# A minibinder for a DUF306 domain, swap by swap

An arginine stood out on the target, a DUF306 domain-containing protein from Bacteroidota: the starting binder's first strand and both its helices converged on this one positive side chain.

Target sequence: MKQRNNYLLLVLTIILFASCTNKETRTIAGNWEVLTVNDLSSFEYPADFFINLETMKIVGFSGCNRFFGSIKTLDNSLVFDKMGGTRKACPDMTSENLFLMAMQEVKSFSFNNENLQLLNENNEVLITLKSIAEEEEEE

Starting binder: MEYEEYSYNYDGKTYYFSAKDEDELLELLNGSDNEFTDEQVEELAEHLKENKKYRERRRRRRRRR

Modelled complex:
């Protein structure tokens, strides 16, 4: 009776633990660029934003204006409130208005591969996002 | 110098401000003629500071050196 069968069981256990730890590494924190808002997928000036989970704040660009707000999140729930921003007029306000309206309807999020999806109360996708790498060193 | 209009929604009410930038708006909020509580002023101030950082970070991203 050899001890090698015990090593097989230990190796399988270690592999299973490693697989479980990878499932919870994705976060909504960081920089995001908007790919779609409802049916709209082509933007002259795509919205983008930064989520800070240390302060529970969102700040960004909504297509014409800068915007900011507060975040409430638990598990996969996500709500934005206390929204504000600049109020300048641009030639095309449609995309910004659709984006900001959609943001007010967000109730949760999910990940689809590397993309973040923001969902309404019926689990329908309102906004899809891609991650932006943002660690530009500067003076 | 150009001024920007800002809006801020809090408890279903929308407030409007006019300032040159986030720094001037922060100074106006510290003035005595606003209707905000100290907690509301602190929260809005944090929004403005984060917005300023984001704007600077976004500008660097667009330049790419």
């Amino acid at each position: 009776m050899k001890q090698r069968n015990n090593y097989l069981l230990l190796v399988l256990t270690i592999i299973l633990f490693a697989s479980c730890t990878n499932k919870e590494t994705r976060t909504i924190a960081g920089n995001w660029e908007v790919l779609t808002v409802n049916d709209l997928s082509s933007f002259e000036y795509p919205a983008d934003f930064f989520i800070n989970l240390e302060t529970m704040k969102i700040v960004g660009f909504s297509g014409c204006n800068r915007f900011f707000g507060s975040i409430k999140t638990l598990d996969n729930s996500l709500v934005f409130d206390k929204m504000g921003g600049t109020r300048k007029a641009c030639p095309d306000m449609t995309s910004e208005n659709l984006f900001l309206m959609a943001m007010q309807e967000v109730k949760s999020f999910s990940f689809n591969n590397e993309n973040l999806q923001l969902l309404n109360e019926n689990n329908e996708v309102l906004i899809t996002l891609k991650s932006i790498a943002e660690e530009e060193e500067e003076e | 110098m150009e001024y920007e209009e800002y809006s801020y929604n809090y408890d279903g009410k929308t407030y409007y401000f006019s300032a040159k930038d986030e720094d001037e708006l922060l100074e106006l909020l510290n003035g005595s003629d606003n209707e905000f509580t100290d907690e509301q002023v602190e929260e809005l101030a944090e929004h403005l500071k984060e917005n300023k950082k984001y704007r600077e970070r976004r500008r660097r991203r667009r330049r790419r050196r």

That arginine was target Arg66. Nearby, the binder's first strand paired with the backbone of target Met83, Gly85 and Arg87, while its second helix lay across target Phe68, Lys57, Phe50 and Asp48.

All structures and changes in binding described here were predicted, not measured. Each step applied one or two swaps to the baseline, the best binder up to that point.

## Step 1: p.Glu4Pro and p.Arg61Lys

Together, p.Glu4Pro and p.Arg61Lys were computed to be neutral. In the first strand, proline traded a salt bridge with target Arg66 for a backbone hydrogen bond to target Arg87. In the second helix, lysine left the bridge to target Asp48 and rested against target Glu135. New contacts may have offset the losses, and the baseline stayed.

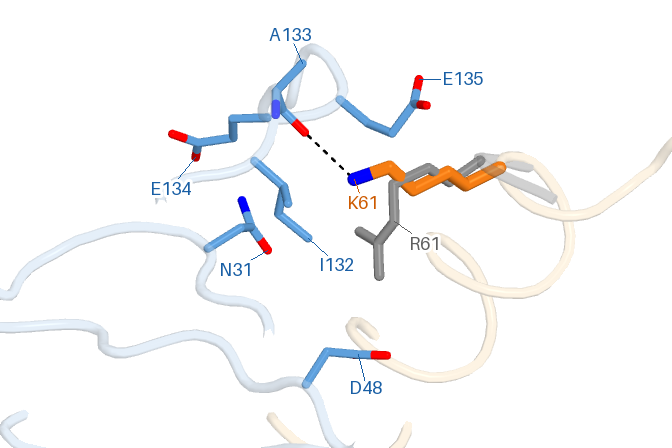
The p.Arg61Lys swap, old side chain gray and new orange, with target residues including Asp48 and Glu135 in blue. Here and below, any dashes link polar atoms that lie close in one sampled model; the text goes by what most predictions agree on, which may be fewer bonds.

## Step 2: p.Glu50Leu

By the model, p.Glu50Leu left the design about as likely to bind. Leucine in the second helix still lay against target Lys57 but could not hydrogen-bond to target Asn52, suggesting that this bond was dispensable.

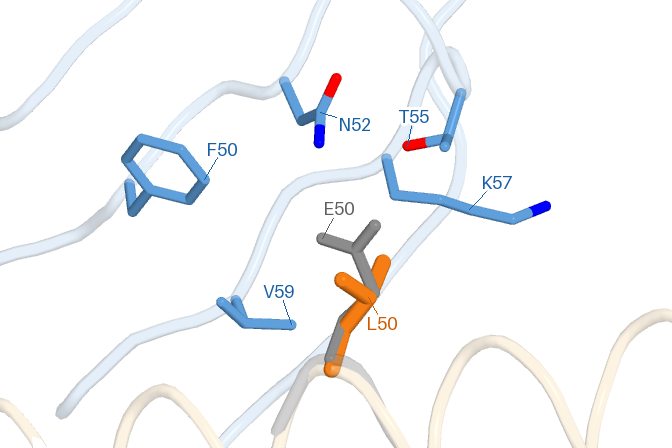
The p.Glu50Leu swap beside target Asn52, Thr55 and Lys57.

## Step 3: p.Tyr6Glu and p.Tyr8Leu

Predicted binding hardly changed with p.Tyr6Glu and p.Tyr8Leu. Glutamate lost the tyrosine's hydrogen bond to target Arg66, while leucine stayed on target Phe68 and exchanged target Lys82 for Gly85. The strand pairing slipped: binder Ser7 now bonded to target Arg87, and binder Asn9 to target Gly85.

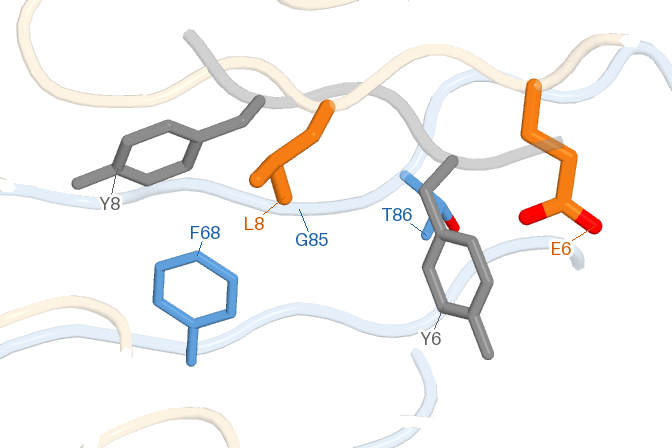
The p.Tyr6Glu and p.Tyr8Leu swaps near target Phe68, Gly85 and Thr86, with the old binder overlaid on the new pose.

## Step 4: p.Tyr6Thr and p.Tyr8Ala

The pair p.Tyr6Thr and p.Tyr8Ala was computed to be unfavorable. The binder could not be placed reliably, so its new contacts were unknown. The tyrosines had touched target Arg66, Thr86, Phe68 and Lys82, and these much smaller replacements perhaps covered too little of that surface.

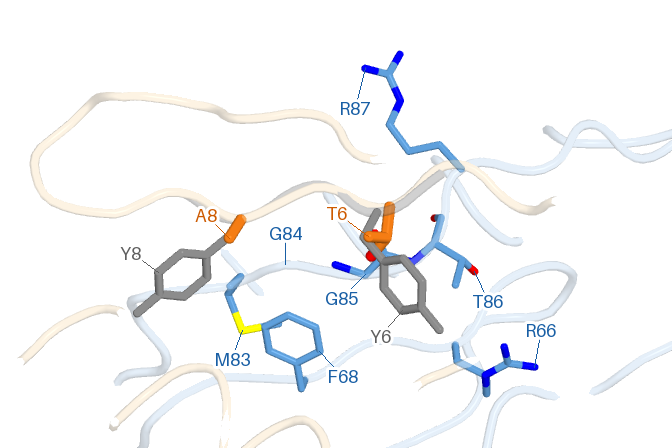
The p.Tyr6Thr and p.Tyr8Ala swaps with target Arg66, Phe68 and Thr86.

## Step 5: p.Glu5Gln

The model was indifferent to p.Glu5Gln. Uncharged glutamine gave up the salt bridge to target Arg87 but preserved the backbone hydrogen bond, which was probably the more important link.

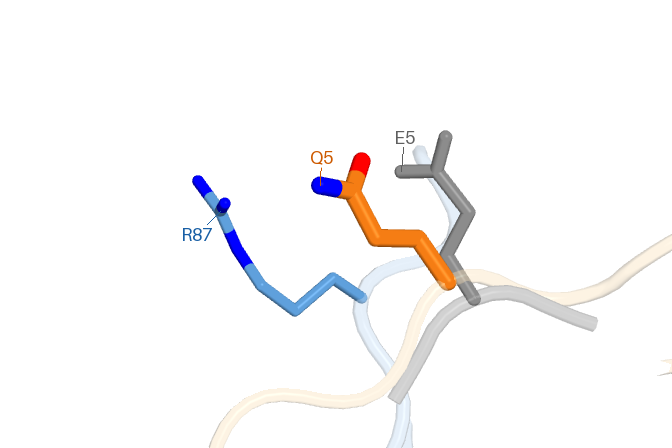
The p.Glu5Gln swap beside target Arg87.

## Step 6: p.Ser7Gly

With p.Ser7Gly, computed binding was essentially unchanged. Removing the side chain ended its contact with target Arg87, yet the strand remained paired with target Gly85, an interaction that needs only backbone atoms.

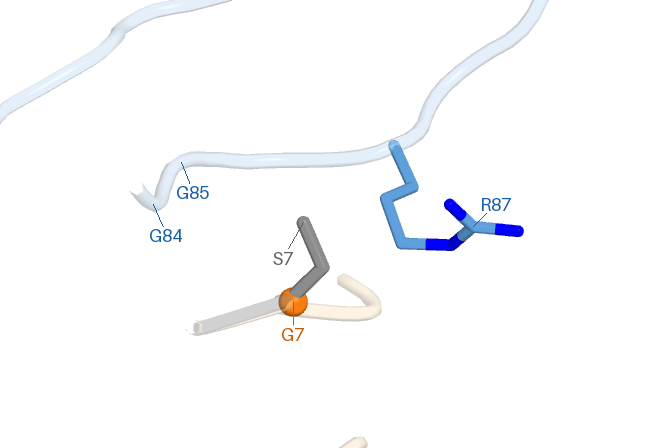
The p.Ser7Gly swap with target Gly84, Gly85 and Arg87.

## Step 7: p.Glu50Arg and p.Arg58Asn

A design carrying p.Glu50Arg and p.Arg58Asn was less likely to bind, by the model. Its position on the target was too uncertain to interpret. Judging from the old contacts, the new arginine may have been repelled by target Lys57, and asparagine could not have replaced binder Arg58's salt bridge to target Asp48.

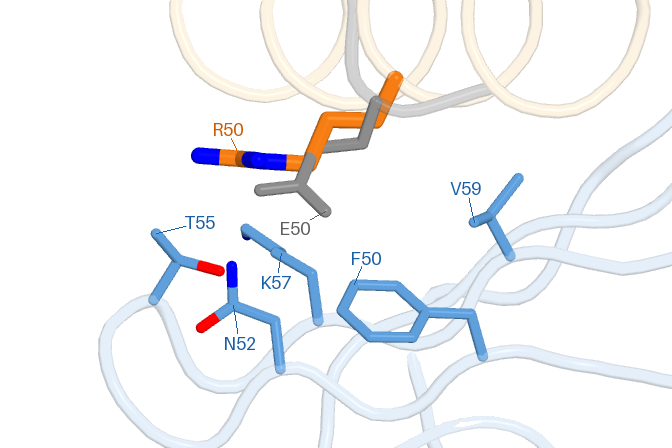
The p.Glu50Arg swap near target Asn52 and Lys57.

## Step 8: p.Arg55Asp

On its own, p.Arg55Asp was computed to be strongly favorable, and it entered the baseline. Binder Arg55, in the second helix, had held a positive charge close to target Arg66. Aspartate still touched that residue, though without a salt bridge, so relief of repulsion was the likeliest explanation. Elsewhere, binder Glu50 and Asn51 settled against target Val59, and binder Glu43 moved its salt bridge from target Lys57 to Lys82.

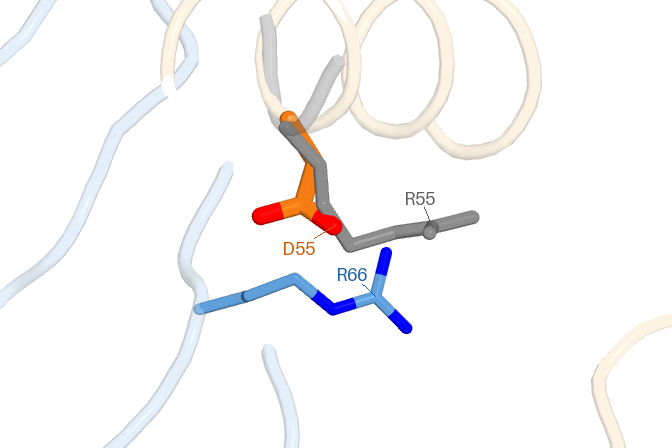
The p.Arg55Asp swap beside target Arg66.

## Step 9: p.Lys52Glu and p.Arg57Tyr

Combining p.Lys52Glu with p.Arg57Tyr made binding less likely, by the model. Both original helix residues had only grazed the target. Glutamate gained a salt bridge to target Arg66, tyrosine found no lasting partner, and binder Asn51 lost its hydrogen bond to that same arginine. An added salt bridge thus did not guarantee a better design.

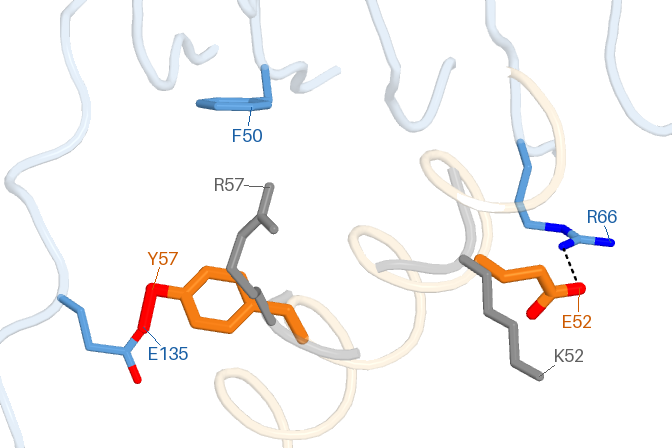
The p.Lys52Glu and p.Arg57Tyr swaps with target Phe50, Arg66 and Glu135.

## Step 10: p.Glu43Arg and p.Arg57Tyr

The computed effect of p.Glu43Arg with p.Arg57Tyr was unfavorable. Binder position 43 lost its salt bridge to target Lys82 and brought a positive charge near target Lys57, while the tyrosine now reached target Asn31 and Glu135. Repulsion was a plausible cause, but the tyrosine, shared with the previous step, could not be cleared of blame.

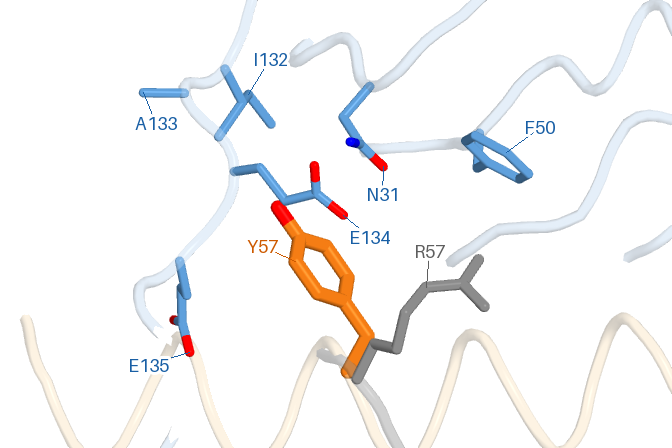
The p.Arg57Tyr swap near target Asn31, Phe50 and Glu135.

## Step 11: p.His47Gln and p.Arg58Tyr

The swaps p.His47Gln and p.Arg58Tyr were computed to make little difference. Glutamine took over most of histidine's role, touching target Lys57 and Phe68 and hydrogen-bonding to target Ser70, and added a bond to the backbone of target Lys82. Tyrosine surrendered the bridge to target Asp48 but lay against target Phe61 and Arg66, possibly an even trade overall.

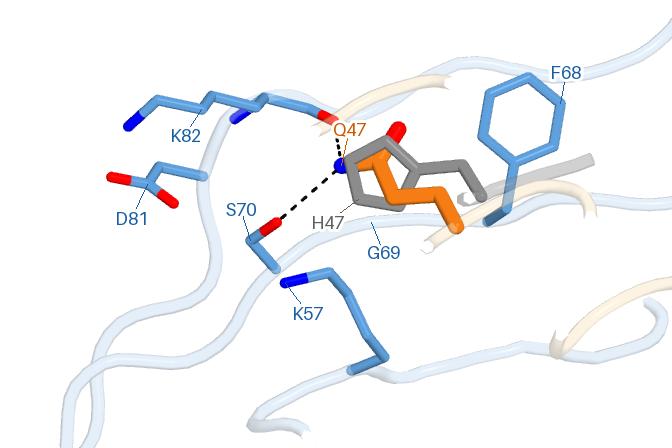
The p.His47Gln swap among target Lys57, Phe68, Ser70 and Lys82.

## Step 12: p.Lys52Arg and p.Tyr54Glu

By the model, p.Lys52Arg plus p.Tyr54Glu lowered the likelihood of binding. The arginine made no stable contact. Binder Tyr54 had spread over target Phe49, Phe50, Val59 and Gly60 while hydrogen-bonding to target Asp48; glutamate retained only target Phe50 and Val59 and bonded to target Asn31. A carboxylate probably suited this largely nonpolar patch less than a ring did.

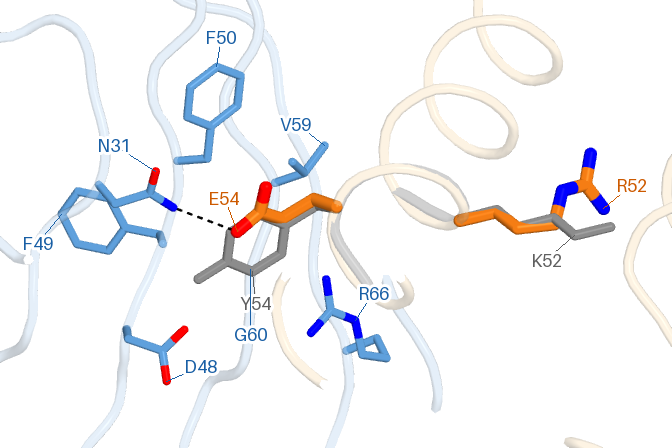
The p.Lys52Arg and p.Tyr54Glu swaps with target Asn31, Phe50, Val59 and Arg66.

## Step 13: p.Asp55His and p.Arg59Ile

With p.Asp55His and p.Arg59Ile, the design was more likely to bind, by the model, and both joined the baseline. Histidine leaned on target Arg66 as aspartate had, and binder position 59 had no persistent target contact before or after. The contacts did not explain the gain, although binder position 55 evidently did not need a negative charge.

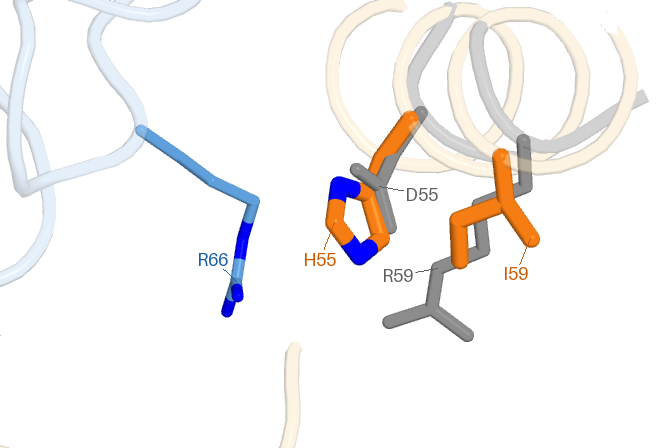
The p.Asp55His and p.Arg59Ile swaps with target Arg66.

## Step 14: p.His47Thr and p.Asn51Leu

The pair p.His47Thr and p.Asn51Leu was computed to be favorable and was carried forward. Threonine stayed on target Phe68 and hydrogen-bonded to target Lys57 instead of Ser70. Leucine kept asparagine's contacts with target Val59 and Phe68 and also rested on target Arg66, while binder Glu43 regained its bridge to target Lys57. Leucine plausibly matched the nonpolar surface better than an amide, but neither swap was tested alone.

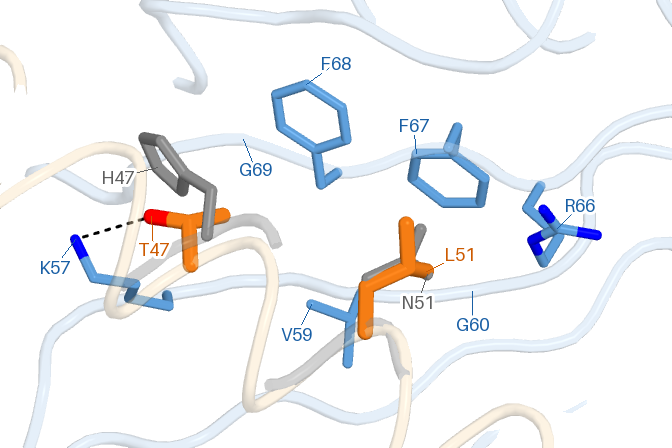
The p.His47Thr and p.Asn51Leu swaps with target Lys57, Val59, Arg66 and Phe68.

## Step 15: p.Tyr8Asn and p.Glu22Arg

After p.Tyr8Asn and p.Glu22Arg, binding was far less likely, by the model. Asparagine still touched target Phe68 but no longer reached target Lys82. In the first helix, the charge reversal removed a salt bridge to target Arg66 and left the new arginine unpartnered. Either the lost ring or the lost bridge could have been responsible.

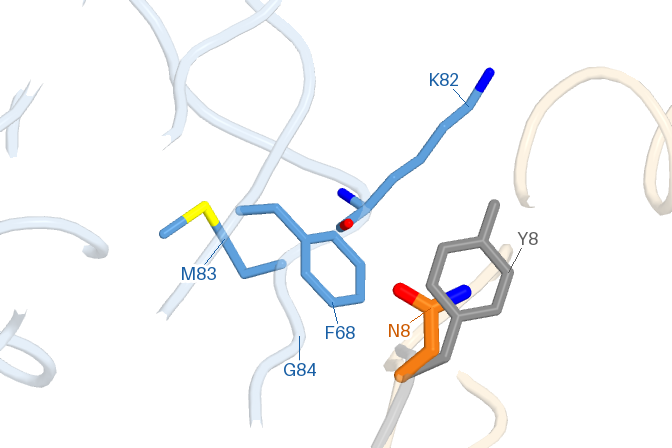
The p.Tyr8Asn swap near target Phe68 and Lys82.

## Step 16: p.Glu5Asp and p.Glu46Ser

The prediction for p.Glu5Asp with p.Glu46Ser was level with the baseline, which stood. The shorter aspartate lost its side-chain contacts with target Arg87 but held the backbone bond, echoing step 5. Binder position 46 merely brushed target Lys57 with either side chain.

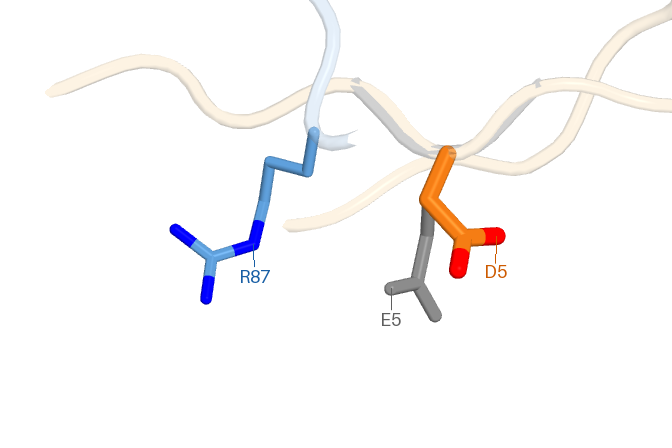
The p.Glu5Asp swap beside target Arg87.

## Step 17: p.Tyr6Arg and p.Leu48Arg

Introducing p.Tyr6Arg and p.Leu48Arg was computed to be strongly unfavorable. The tyrosine had engaged target Arg66 and Thr86, and the leucine target Phe68, but neither arginine held on to anything. The strand also slipped, as it had without penalty in step 3. More probably, the cost came from lost packing and added positive charge on an already basic surface.

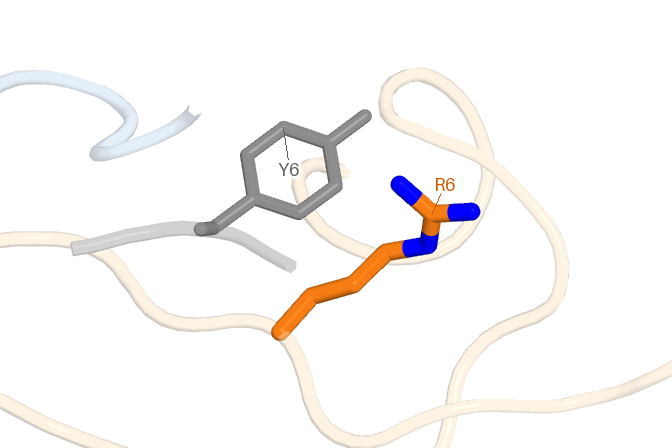
The p.Tyr6Arg swap, with the old binder overlaid on the new pose and no target residue near enough to draw.

## The resulting design

The best design came from step 14 and was far more likely to bind than the start, by the model. It carried p.His47Thr, p.Asn51Leu, p.Arg55His (by way of aspartate) and p.Arg59Ile, all in the second helix.

Final binder: MEYEEYSYNYDGKTYYFSAKDEDELLELLNGSDNEFTDEQVEELAETLKELKKYHERRIRRRRRR

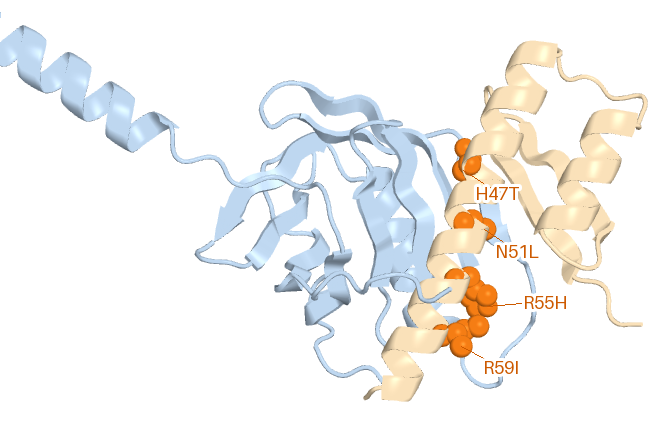
The final complex, with the target pale blue, the binder pale orange and the changed side chains as orange spheres.

## What this target wanted

The predictions favored a strand paired with target Met83, Gly85 and Arg87 through the backbone of binder positions 9, 7 and 5, with latitude in the side chains at 5 and 7. They also favored nonpolar cover for target Phe68 and Val59, supplied by binder Tyr8, Leu44, Leu48 and Leu51 alongside a polar Thr47, and an aromatic residue at binder position 54 over target Phe49 and Phe50.

Around that core, the preferred design set binder Glu4 and Glu22 against target Arg66, binder Glu43 between target Lys57 and Lys82, and the more replaceable binder Arg58 and Arg61 near target Asp48. Aspartate or histidine suited binder position 55.

The clearest thing to avoid was arginine at that position, next to target Arg66. Paired swaps also argued, less directly, against arginine at binder positions 6, 22, 43, 48 and 50, small residues at 6 and 8, glutamate at 54 and tyrosine at 57.